Engineer: A lone arginine stands out at this site on an HTH domain protein, among hydrophobic helix residues and near an acidic loop. The target sequence is: MQAKREYRDRAETEVAVLDALVDRAEEGMTVFELRSGTETDIDDLEAALSTLKEEGLITVENSDDEPMRIYPEPKVVPEPSENGEEPSLLSSLRDRLGL

The starting antibody Fv, numbered sequentially along each chain, is: VH: EVQLVESGGGLVQPGRSLRLSCAASGFSLTDFWMNWVRQAPGKGLEWVSGILAIVGVISYADSVQGRFTISRDNGKNSLYLQMNSLRAEDTALYFCAKADEEEDGILPIDVWGQGTMVTVSS VL: QSELTQPRSVSGSPGQSVTISCTGSSSFPIGNLDVHWYQQHPGKAPKLLISGNSDRPSGVPDRFSGSKSGNTASLTISGLQAEDEADYYCQSYVYSSNVWVFGTGTDVTVL

This is the structural model for those sequences.
């Protein structure tokens, strides 16, 4: 799963990080997992995370008994199955009524 | 070989400032929690501050919050502690310390420097 | 007040076993947290001795062992040797606030 198109016009490193996080949006990623899951130089990874955090596209969350996890902001995560899928009941009803 | 070398300690008067440095070698400090831990003469270990540079997260002990600033320079692979408004109770040996995140999520301090002495006295 | 309490001192004769406790407080329970142990000889930096309650790093003698039960972690030195005379600290990590918390420290004397 990839980040929404309007958030992809940025450095390749930032897009790679954002797509990795979007692919695991519900679970989040630890720093260890993100470092292991990307083939990005550590300084480039730091710069990408810094930019994404400053722009409000990711968050870092602490927990009570686990390492911190990094999440994409909900706004960058595609909504499931809204385009080209079966029409919703409301959409189908709207079409039939001419609304 | 992984090493940490502190510098910048000395004798200063209360209310003055001092900047400590820690040169890291054998690893990139960006990857790990980097910490300052201090020990007053004849006393126990007290954690002061930590930084996880890769995500830009910083934490401070309550006793130093607002007076001390931790930072790093990736080009020099170095950690810093800017100490402002120094007090007599800040007198201690200051260690630079590296924590490692193991696969199971634990964070031991696995590397210590030898420390740099800060004395705050009139 | 420290959140991790250790006995101030412990002593033993060469060849005996000694155990150092590290107890969390009601405001800082350690039952679900990892506890690490450090050895510090006079004038030296601390050295990691035990990580993750019970894991021994490479180069640490097997006479050092760690365990945790409930709100108390323990470091045991079996077969005590003169070189084991040092200060010992436990430490835990507060994930919610990214804080390292050290115990009060224990002076081990070899008689």
């Amino acid at each position: 799963m990839q980040a929404k198109r309007e958030y992809r016009d940025r450095a390749e490193t930032e897009v790679a990080v954002l797509d990795a996080l979007v692919d695991r949006a519900e679970e989040g990623m630890t720093v260890f997992e993100l470092r292991s899951g990307t083939e990005t130089d550590i300084d480039d990874l730091e710069a990408a995370l810094s930019t994404l955090k400053e722009e409000g596209l990711i968050t870092v969350e602490n927990s009570d008994d686990e390492p911190m996890r990094i999440y994409p902001e909900p706004k960058v995560v595609p909504e499931p199955s809204e385009n080209g899928e079966e029409p919703s009941l409301l959409s189908s009803l709207r079409d039939r009524l001419g609304l | 070989e992984v090493q940490l070398v502190e510098s910048g300690g000395g004798l200063v008067q209360p209310g003055r400032s001092l900047r400590l440095s820690c040169a890291a070698s054998g690893f990139s400090l960006t990857d790990f929690w980097m910490n300052w831990v201090r020990q007053a003469p004849g006393k126990g270990l007290e954690w002061v501050s930590g930084i996880l540079a890769i995500v830009g997260v910083i934490s401070y002990a309550d006793s130093v919050q607002g007076r001390f600033t931790i930072s790093r320079d990736n080009g020099k692979n170095s950690l810093y502690l800017q100490m402002n408004s120094l007090r007599a109770e800040d007198t201690a040996l200051y260690f630079c310390a590296k924590a490692d995140e193991e696969e199971d999520g634990i964070l031991p301090i696995d590397v210590w420097g030898q420390g740099t002495m800060v004395t705050v006295s009139s | 007040q420290s959140e991790l309490t250790q006995p101030r001192s412990v002593s033993g004769s060469p060849g005996q076993s000694v155990t150092i406790s590290c107890t969390g407080s009601s405001s800082f329970p350690i039952g679900n947290l990892d506890v690490h142990w450090y050895q510090q000889h006079p004038g030296k930096a601390p050295k990691l001795l035990i990580s993750g309650n019970s894991d021994r790093p490479s180069g640490v003698p097997d006479r050092f062992s760690g365990s945790k039960s409930g709100n108390t972690a323990s470091l045991t030195i079996s077969g005590l040797q003169a070189e084991d005379e040092a200060d010992y600290y436990c430490q835990s990590y507060v994930y919610s606030s990214n804080v390292w918390v050290f115990g009060t420290g224990t002076d081990v004397t070899v008689l």

Analyst: That arginine is target Arg35. The heavy chain covers the helices around it, while light-chain CDR3 lies along the target loop from Asn62 to Pro67. All structures and binding effects here are predictions, and experiments might disagree.

Engineer: What happens with heavy-chain Thr30Lys and light-chain Tyr95Asn? The threonine rests on target Ile42 and Glu46, the tyrosine on target Asp64 through Pro67.

Analyst: It is a large predicted loss, so the starting antibody remains the working design. No reliable binding geometry emerges. Removing a ring from the loop contact may matter, but the two substitutions cannot be separated.

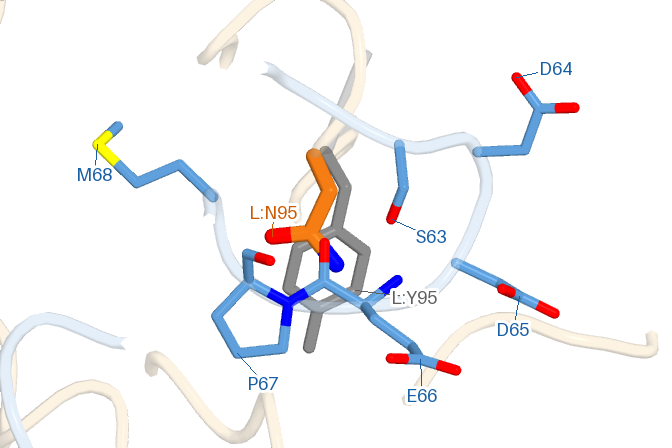
Light-chain Tyr95Asn laid onto the earlier pose near target Asp64 to Pro67, with the old side chain gray, the new orange and the target blue. Each close-up shows one of several predicted models, with close polar atoms joined by dashes; the text goes by what most predictions agree on, which may be fewer bonds.

Engineer: And heavy-chain Thr30Ile with Asp31Gly? Beside that same threonine, the aspartate touches target Ile42 and holds target Arg35 by a salt bridge and a backbone hydrogen bond.

Analyst: This variant is far superior by the score and becomes the working design. The isoleucine keeps the threonine's partners, while glycine retains only the backbone bond. The contacts don't explain the gain, though glycine's flexibility may let the loop settle more comfortably.

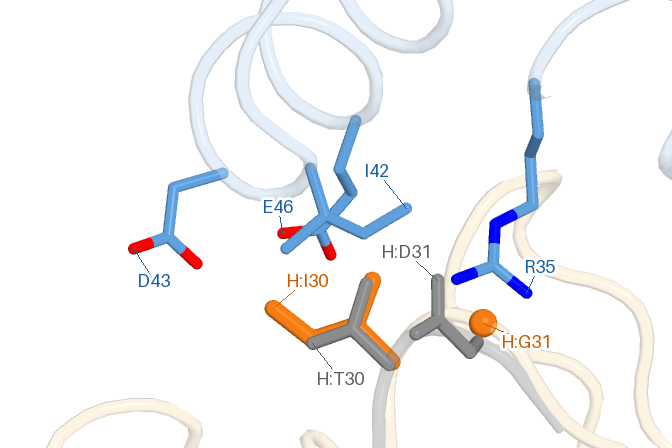
Heavy-chain Thr30Ile and Asp31Gly beside target Arg35, Ile42, Asp43 and Glu46.

Engineer: What about heavy-chain Ser28Asn, Ile30Thr and Leu107Ser with light-chain Val94Asp? The old serine grazes target Ile42, the isoleucine meets target Ile42 and Glu46, and the other two have no lasting contact.

Analyst: The set is predicted to be beneficial, and all four carry forward. Heavy-chain Asn28 lies against target Ile42 and hydrogen-bonds to Asp43, while the restored threonine touches only target Glu46. Heavy-chain Asp100 gains a salt bridge to target Arg35, and heavy-chain Glu101 reaches target Val31 and Pro67, though heavy-chain Ile54 loses Val31. The new polar pairings plausibly help.

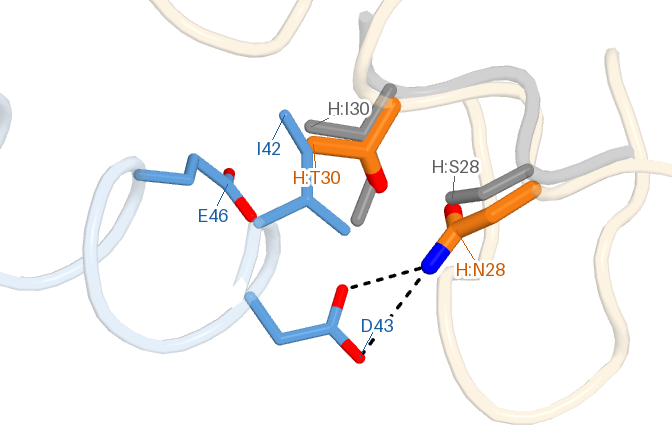
Heavy-chain Ile30Thr and Ser28Asn with target Ile42, Asp43 and Glu46.

Engineer: Consider heavy-chain Thr30Tyr, Glu103Asp and Gly105Ile with light-chain Tyr95Trp. On the target, the threonine meets Glu46, the glutamate Phe32 and the tyrosine Asp65 through Pro67, while the glycine skims Pro67.

Analyst: That is a much poorer predicted binder, with no dependable placement. Three side chains grow at once, so crowding is a possible cause.

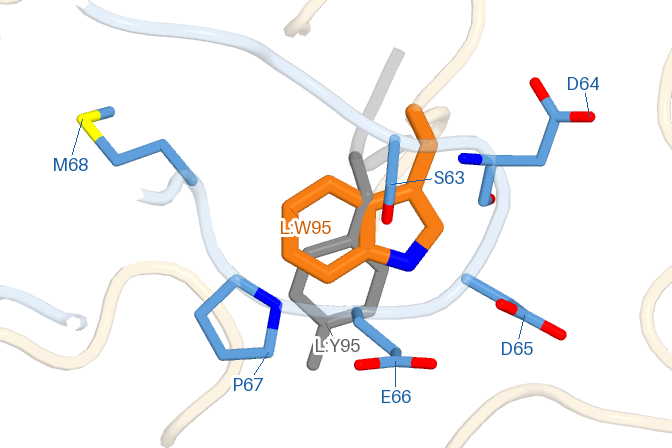
Light-chain Tyr95Trp overlaid on the earlier pose, along target Ser63 to Met68.

Engineer: How do heavy-chain Val55Phe and light-chain Ser96Arg fare? The valine contacts target Val31 and Ile70, with a backbone hydrogen bond to Lys53. The serine makes backbone hydrogen bonds with target Asn62 and Ser63.

Analyst: They are inferior by the score and are dropped. Those contacts all survive, and phenylalanine adds target Leu34, Leu49 and Met68. Heavy-chain Thr30 also gains target Ile42 and Asp43, and heavy-chain Ile54 regains Val31. More contact need not mean a better fit: the ring may be too bulky, or the arginine may carry the cost.

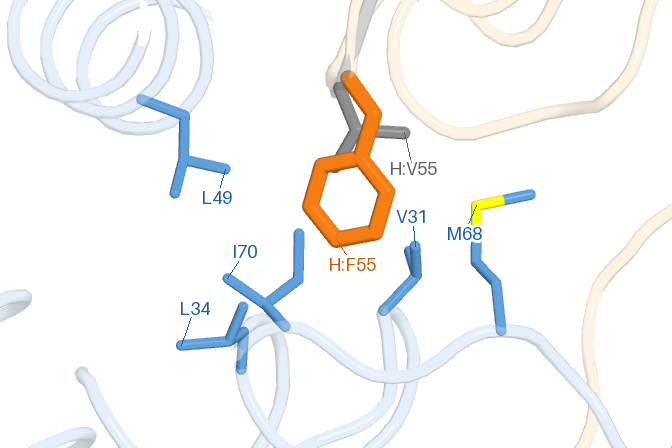
Heavy-chain Val55Phe among target Val31, Leu34, Leu49, Met68 and Ile70.

Engineer: Take heavy-chain Thr30His, Gly31Tyr and Ile54Phe with light-chain Tyr95Ser. The isoleucine nestles against target Arg35, Ile42, Leu45 and Glu46. The threonine, glycine and tyrosine meet target Glu46, Arg35 and the acidic loop, respectively.

Analyst: These are predicted to be strongly deleterious, and the complex is too uncertain to read contacts from. Three new rings facing the helices could overfill the space, just as the loop contact loses one.

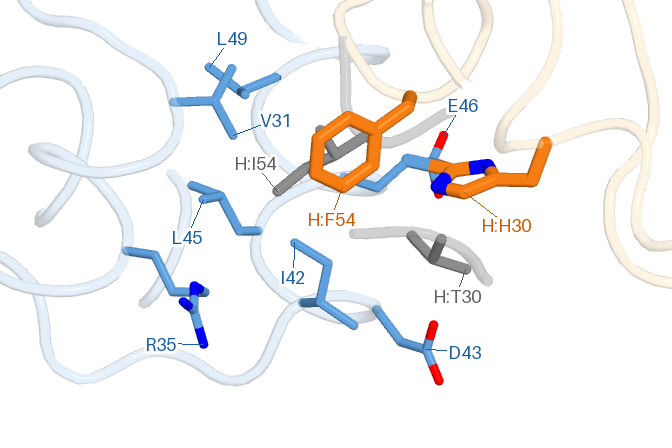
Heavy-chain Ile54Phe and Thr30His near target Arg35, Ile42, Leu45 and Glu46.

Engineer: What if heavy-chain Ile54Phe comes with just light-chain Tyr95Thr, changing the same helix and loop contacts?

Analyst: Again there is a large predicted loss, without a settled pose. Perhaps a rigid ring cannot fit where isoleucine does, although losing the tyrosine is also a candidate.

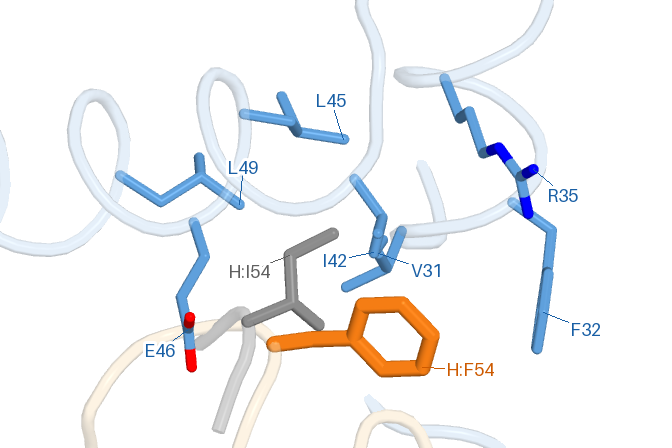
Heavy-chain Ile54Phe with target Val31, Arg35, Ile42 and Leu45.

Engineer: And heavy-chain Thr30Val, Ile54His and Gly105Lys with light-chain Tyr95Phe? In order, the old residues touch target Glu46, the helical pocket around Leu45, Pro67 faintly, and the acidic loop.

Analyst: By the score, this variant is far inferior. Its contacts cannot be trusted. Phenylalanine preserves the light-chain ring, which shifts suspicion toward a polar histidine in a largely hydrophobic pocket, but any of the four could contribute.

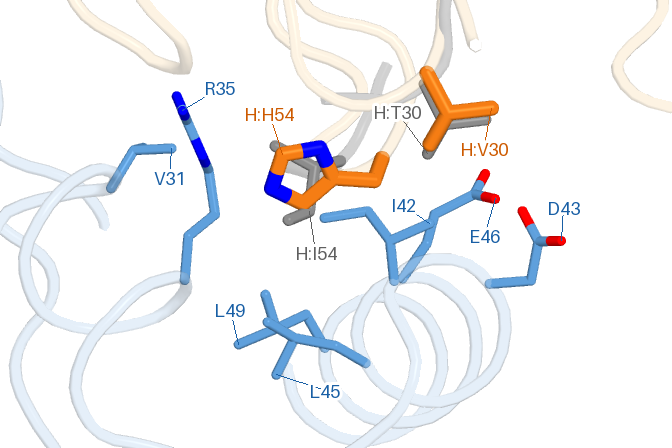
Heavy-chain Ile54His and Thr30Val superposed on the earlier pose, near target Ile42, Leu45 and Glu46.

Engineer: What of heavy-chain Ile54Tyr in that pocket, with light-chain Ser96Asn where serine bonds to target Asn62 and Ser63?

Analyst: The pair makes a much poorer predicted binder, with no convincing docking. Since the serine's bonds involve backbone, I suspect the tyrosine's bulk more.

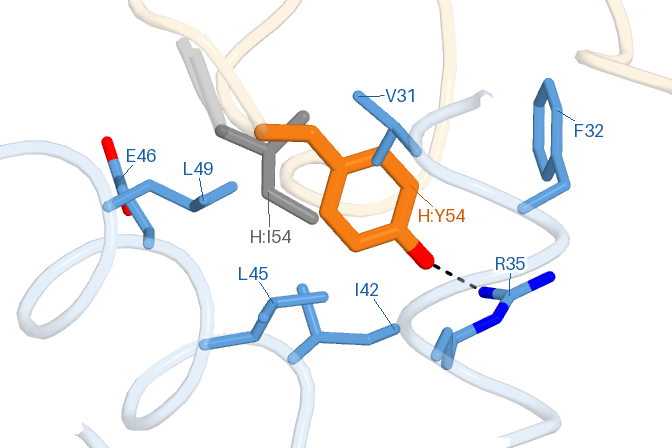
Heavy-chain Ile54Tyr beside target Val31, Arg35, Ile42 and Leu45.

Engineer: How about heavy-chain Pro108Gly and light-chain Tyr93Ile? Neither old residue consistently touches the target.

Analyst: Together they give a predicted gain and enter the working design. Neither new residue makes steady contact either. Heavy-chain Ile106 now meets target Pro67, heavy-chain Ile54 trades target Arg35 for Val31, and heavy-chain Glu101 releases Val31. The effect is probably indirect, through the shape of the CDR3 loops.

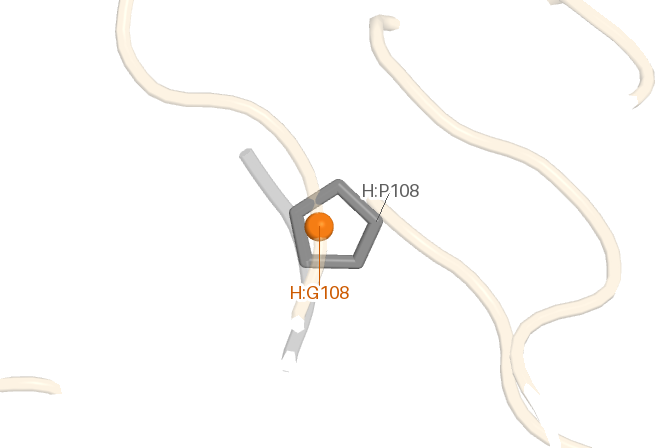
Heavy-chain Pro108Gly, with no target residue near enough to draw.

Engineer: What comes of heavy-chain Ala53His, Ile54Asn and Glu101Leu with light-chain Ser96Gln? On the target, the alanine brushes Glu46, and the isoleucine meets Val31, Ile42, Leu45 and Glu46. The glutamate contacts target Phe32, Pro67 and Arg35, and the serine Asn62 and Ser63.

Analyst: The combination is predicted to be strongly deleterious and leaves the pose unresolved. Asparagine is close to isoleucine in size, so polarity may be unwelcome in the pocket, although three other substitutions cloud that reading.

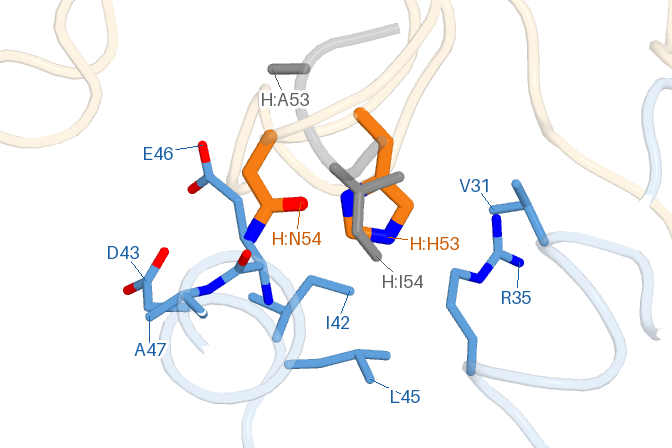
Heavy-chain Ile54Asn and Ala53His laid onto the earlier pose, near target Val31, Ile42, Leu45 and Glu46.

Engineer: Suppose heavy-chain Ile54Tyr accompanies heavy-chain Glu103Phe, replacing the pocket isoleucine and the glutamate against target Phe32.

Analyst: The predicted loss is large, and no credible complex forms. Tyrosine has now fared badly with different partners, which suggests that the pocket cannot accommodate it.

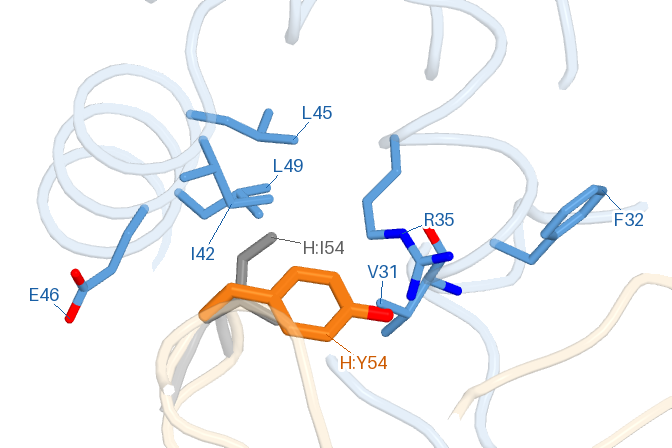
Heavy-chain Ile54Tyr overlaid on the earlier pose, among target Val31, Phe32, Ile42 and Leu45.

Engineer: And heavy-chain Thr30Ile with light-chain Val99Ala? The threonine touches target Glu46, and the valine has no regular target partner.

Analyst: This is predicted to be neutral, so the working design stands. Isoleucine spreads across target Ile42, Asp43 and Glu46 without evident benefit. That hints that its earlier gain owes more to the accompanying glycine, though the background differs.

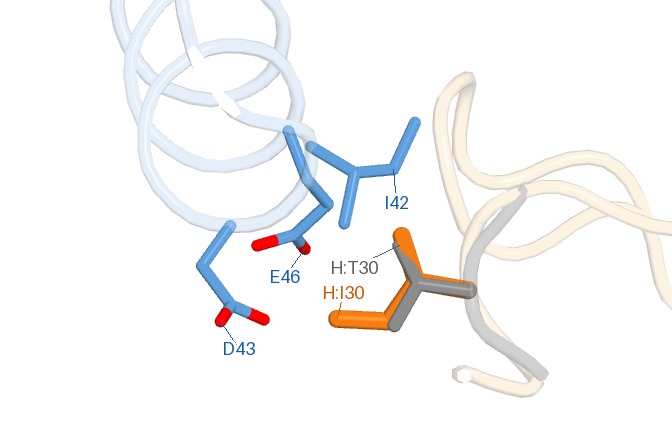
Heavy-chain Thr30Ile next to target Ile42, Asp43 and Glu46.

Engineer: What do heavy-chain Asn28Ser and Ile54Leu do? The asparagine engages target Ile42 and Asp43, and the isoleucine occupies the pocket.

Analyst: The variant is about level by the score and isn't kept. Leucine retains target Ile42, Leu45 and Glu46, exchanging Val31 for Arg35 and Leu49, so a similar aliphatic shape seems acceptable. Serine only grazes the asparagine's partners, but heavy-chain Thr30 picks them up, perhaps compensating. Heavy-chain Glu101 loses target Phe32.

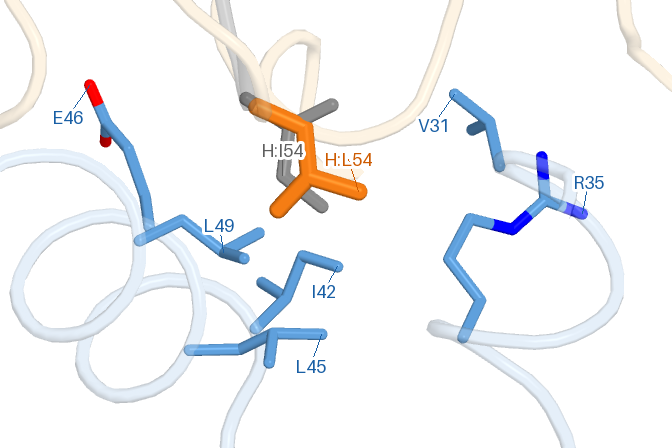
Heavy-chain Ile54Leu among target Arg35, Ile42, Leu45, Glu46 and Leu49.

Engineer: Consider heavy-chain Val55Ile and light-chain Asn32Asp. The valine sits against target Val31 and Ile70, the asparagine against target Asp65.

Analyst: There is no clear predicted gain or loss, and neither carries forward. Isoleucine contacts target Leu49, Val60 and Ile70 and keeps the backbone bond to Lys53. The aspartate still touches target Asp65, bringing like charges together. Better packing might offset repulsion, or both effects may be small.

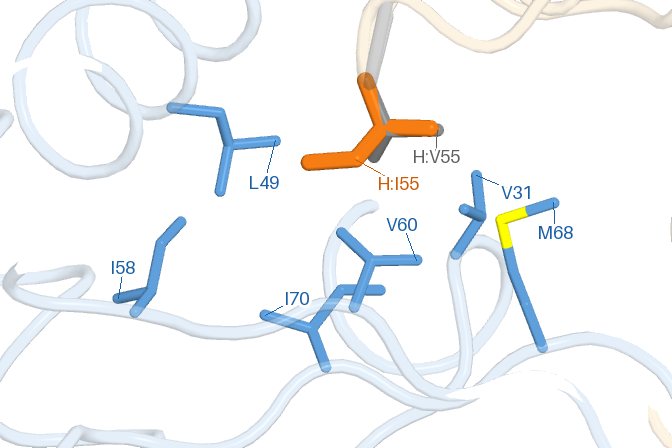
Heavy-chain Val55Ile with target Val31, Leu49, Val60 and Ile70.

Engineer: How about light-chain Tyr95His and Ser96His? The tyrosine covers target Asp65 through Pro67, and the serine bonds to target Asn62 and Ser63.

Analyst: It is a comparable predicted binder, leaving the working design unchanged. The histidines preserve all those contacts. A flat, polar ring apparently can stand in for tyrosine, and the neighbouring backbone bonds do not require serine.

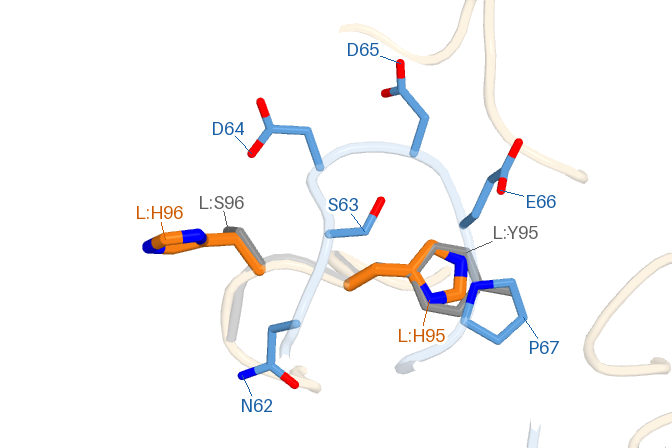
Light-chain Tyr95His and Ser96His along target Asn62 to Pro67.

Engineer: Which design is best overall?

Analyst: It carries heavy-chain Ser28Asn, Asp31Gly, Leu107Ser and Pro108Gly with light-chain Tyr93Ile and Val94Asp. It is a far better predicted binder than the start, with a confidently modelled interface. Its sequence is: VH: EVQLVESGGGLVQPGRSLRLSCAASGFNLTGFWMNWVRQAPGKGLEWVSGILAIVGVISYADSVQGRFTISRDNGKNSLYLQMNSLRAEDTALYFCAKADEEEDGISGIDVWGQGTMVTVSS VL: QSELTQPRSVSGSPGQSVTISCTGSSSFPIGNLDVHWYQQHPGKAPKLLISGNSDRPSGVPDRFSGSKSGNTASLTISGLQAEDEADYYCQSIDYSSNVWVFGTGTDVTVL

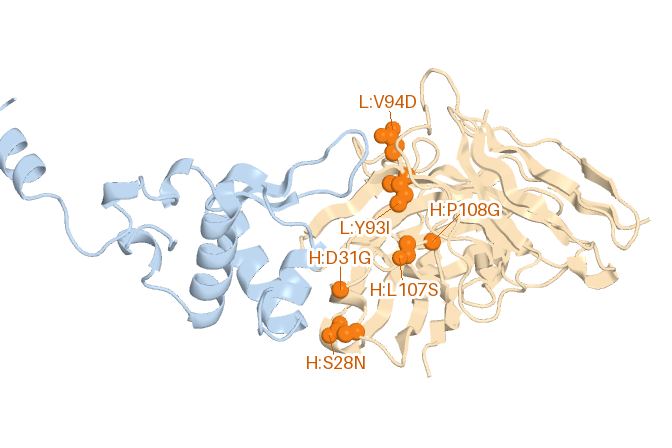
The final complex, with the target pale blue, the binder pale orange and side chains that differ from the start as orange spheres.

Engineer: So what does this target want from a binder?

Analyst: With substitutions always grouped, the preferences are inferences. On the helices, the predictions favor isoleucine or leucine at heavy-chain 54 against target Ile42 and Leu45, and valine or isoleucine at heavy-chain 55 against target Ile70. They favor heavy-chain Gly31 and Asp100 holding target Arg35, and a hydrogen-bond donor such as heavy-chain Asn28 for target Asp43. Threonine or isoleucine serves at heavy-chain 30, while heavy-chain Arg72 pairs with target Glu46.

Heavy-chain Trp33, Leu52 and Val57 give target Met68 hydrophobic cover, and heavy-chain Glu101 and Glu103 lie against target Phe32. Along the acidic loop, the predictions favor tyrosine or histidine at light-chain 95, with backbone hydrogen bonds at light-chain 96. CDR3 positions away from the contact surface may help too. The changes to avoid, as modelled, are aromatic or polar residues at heavy-chain 54, probably small polar ones at light-chain 95, and possibly a bulky ring at heavy-chain 55.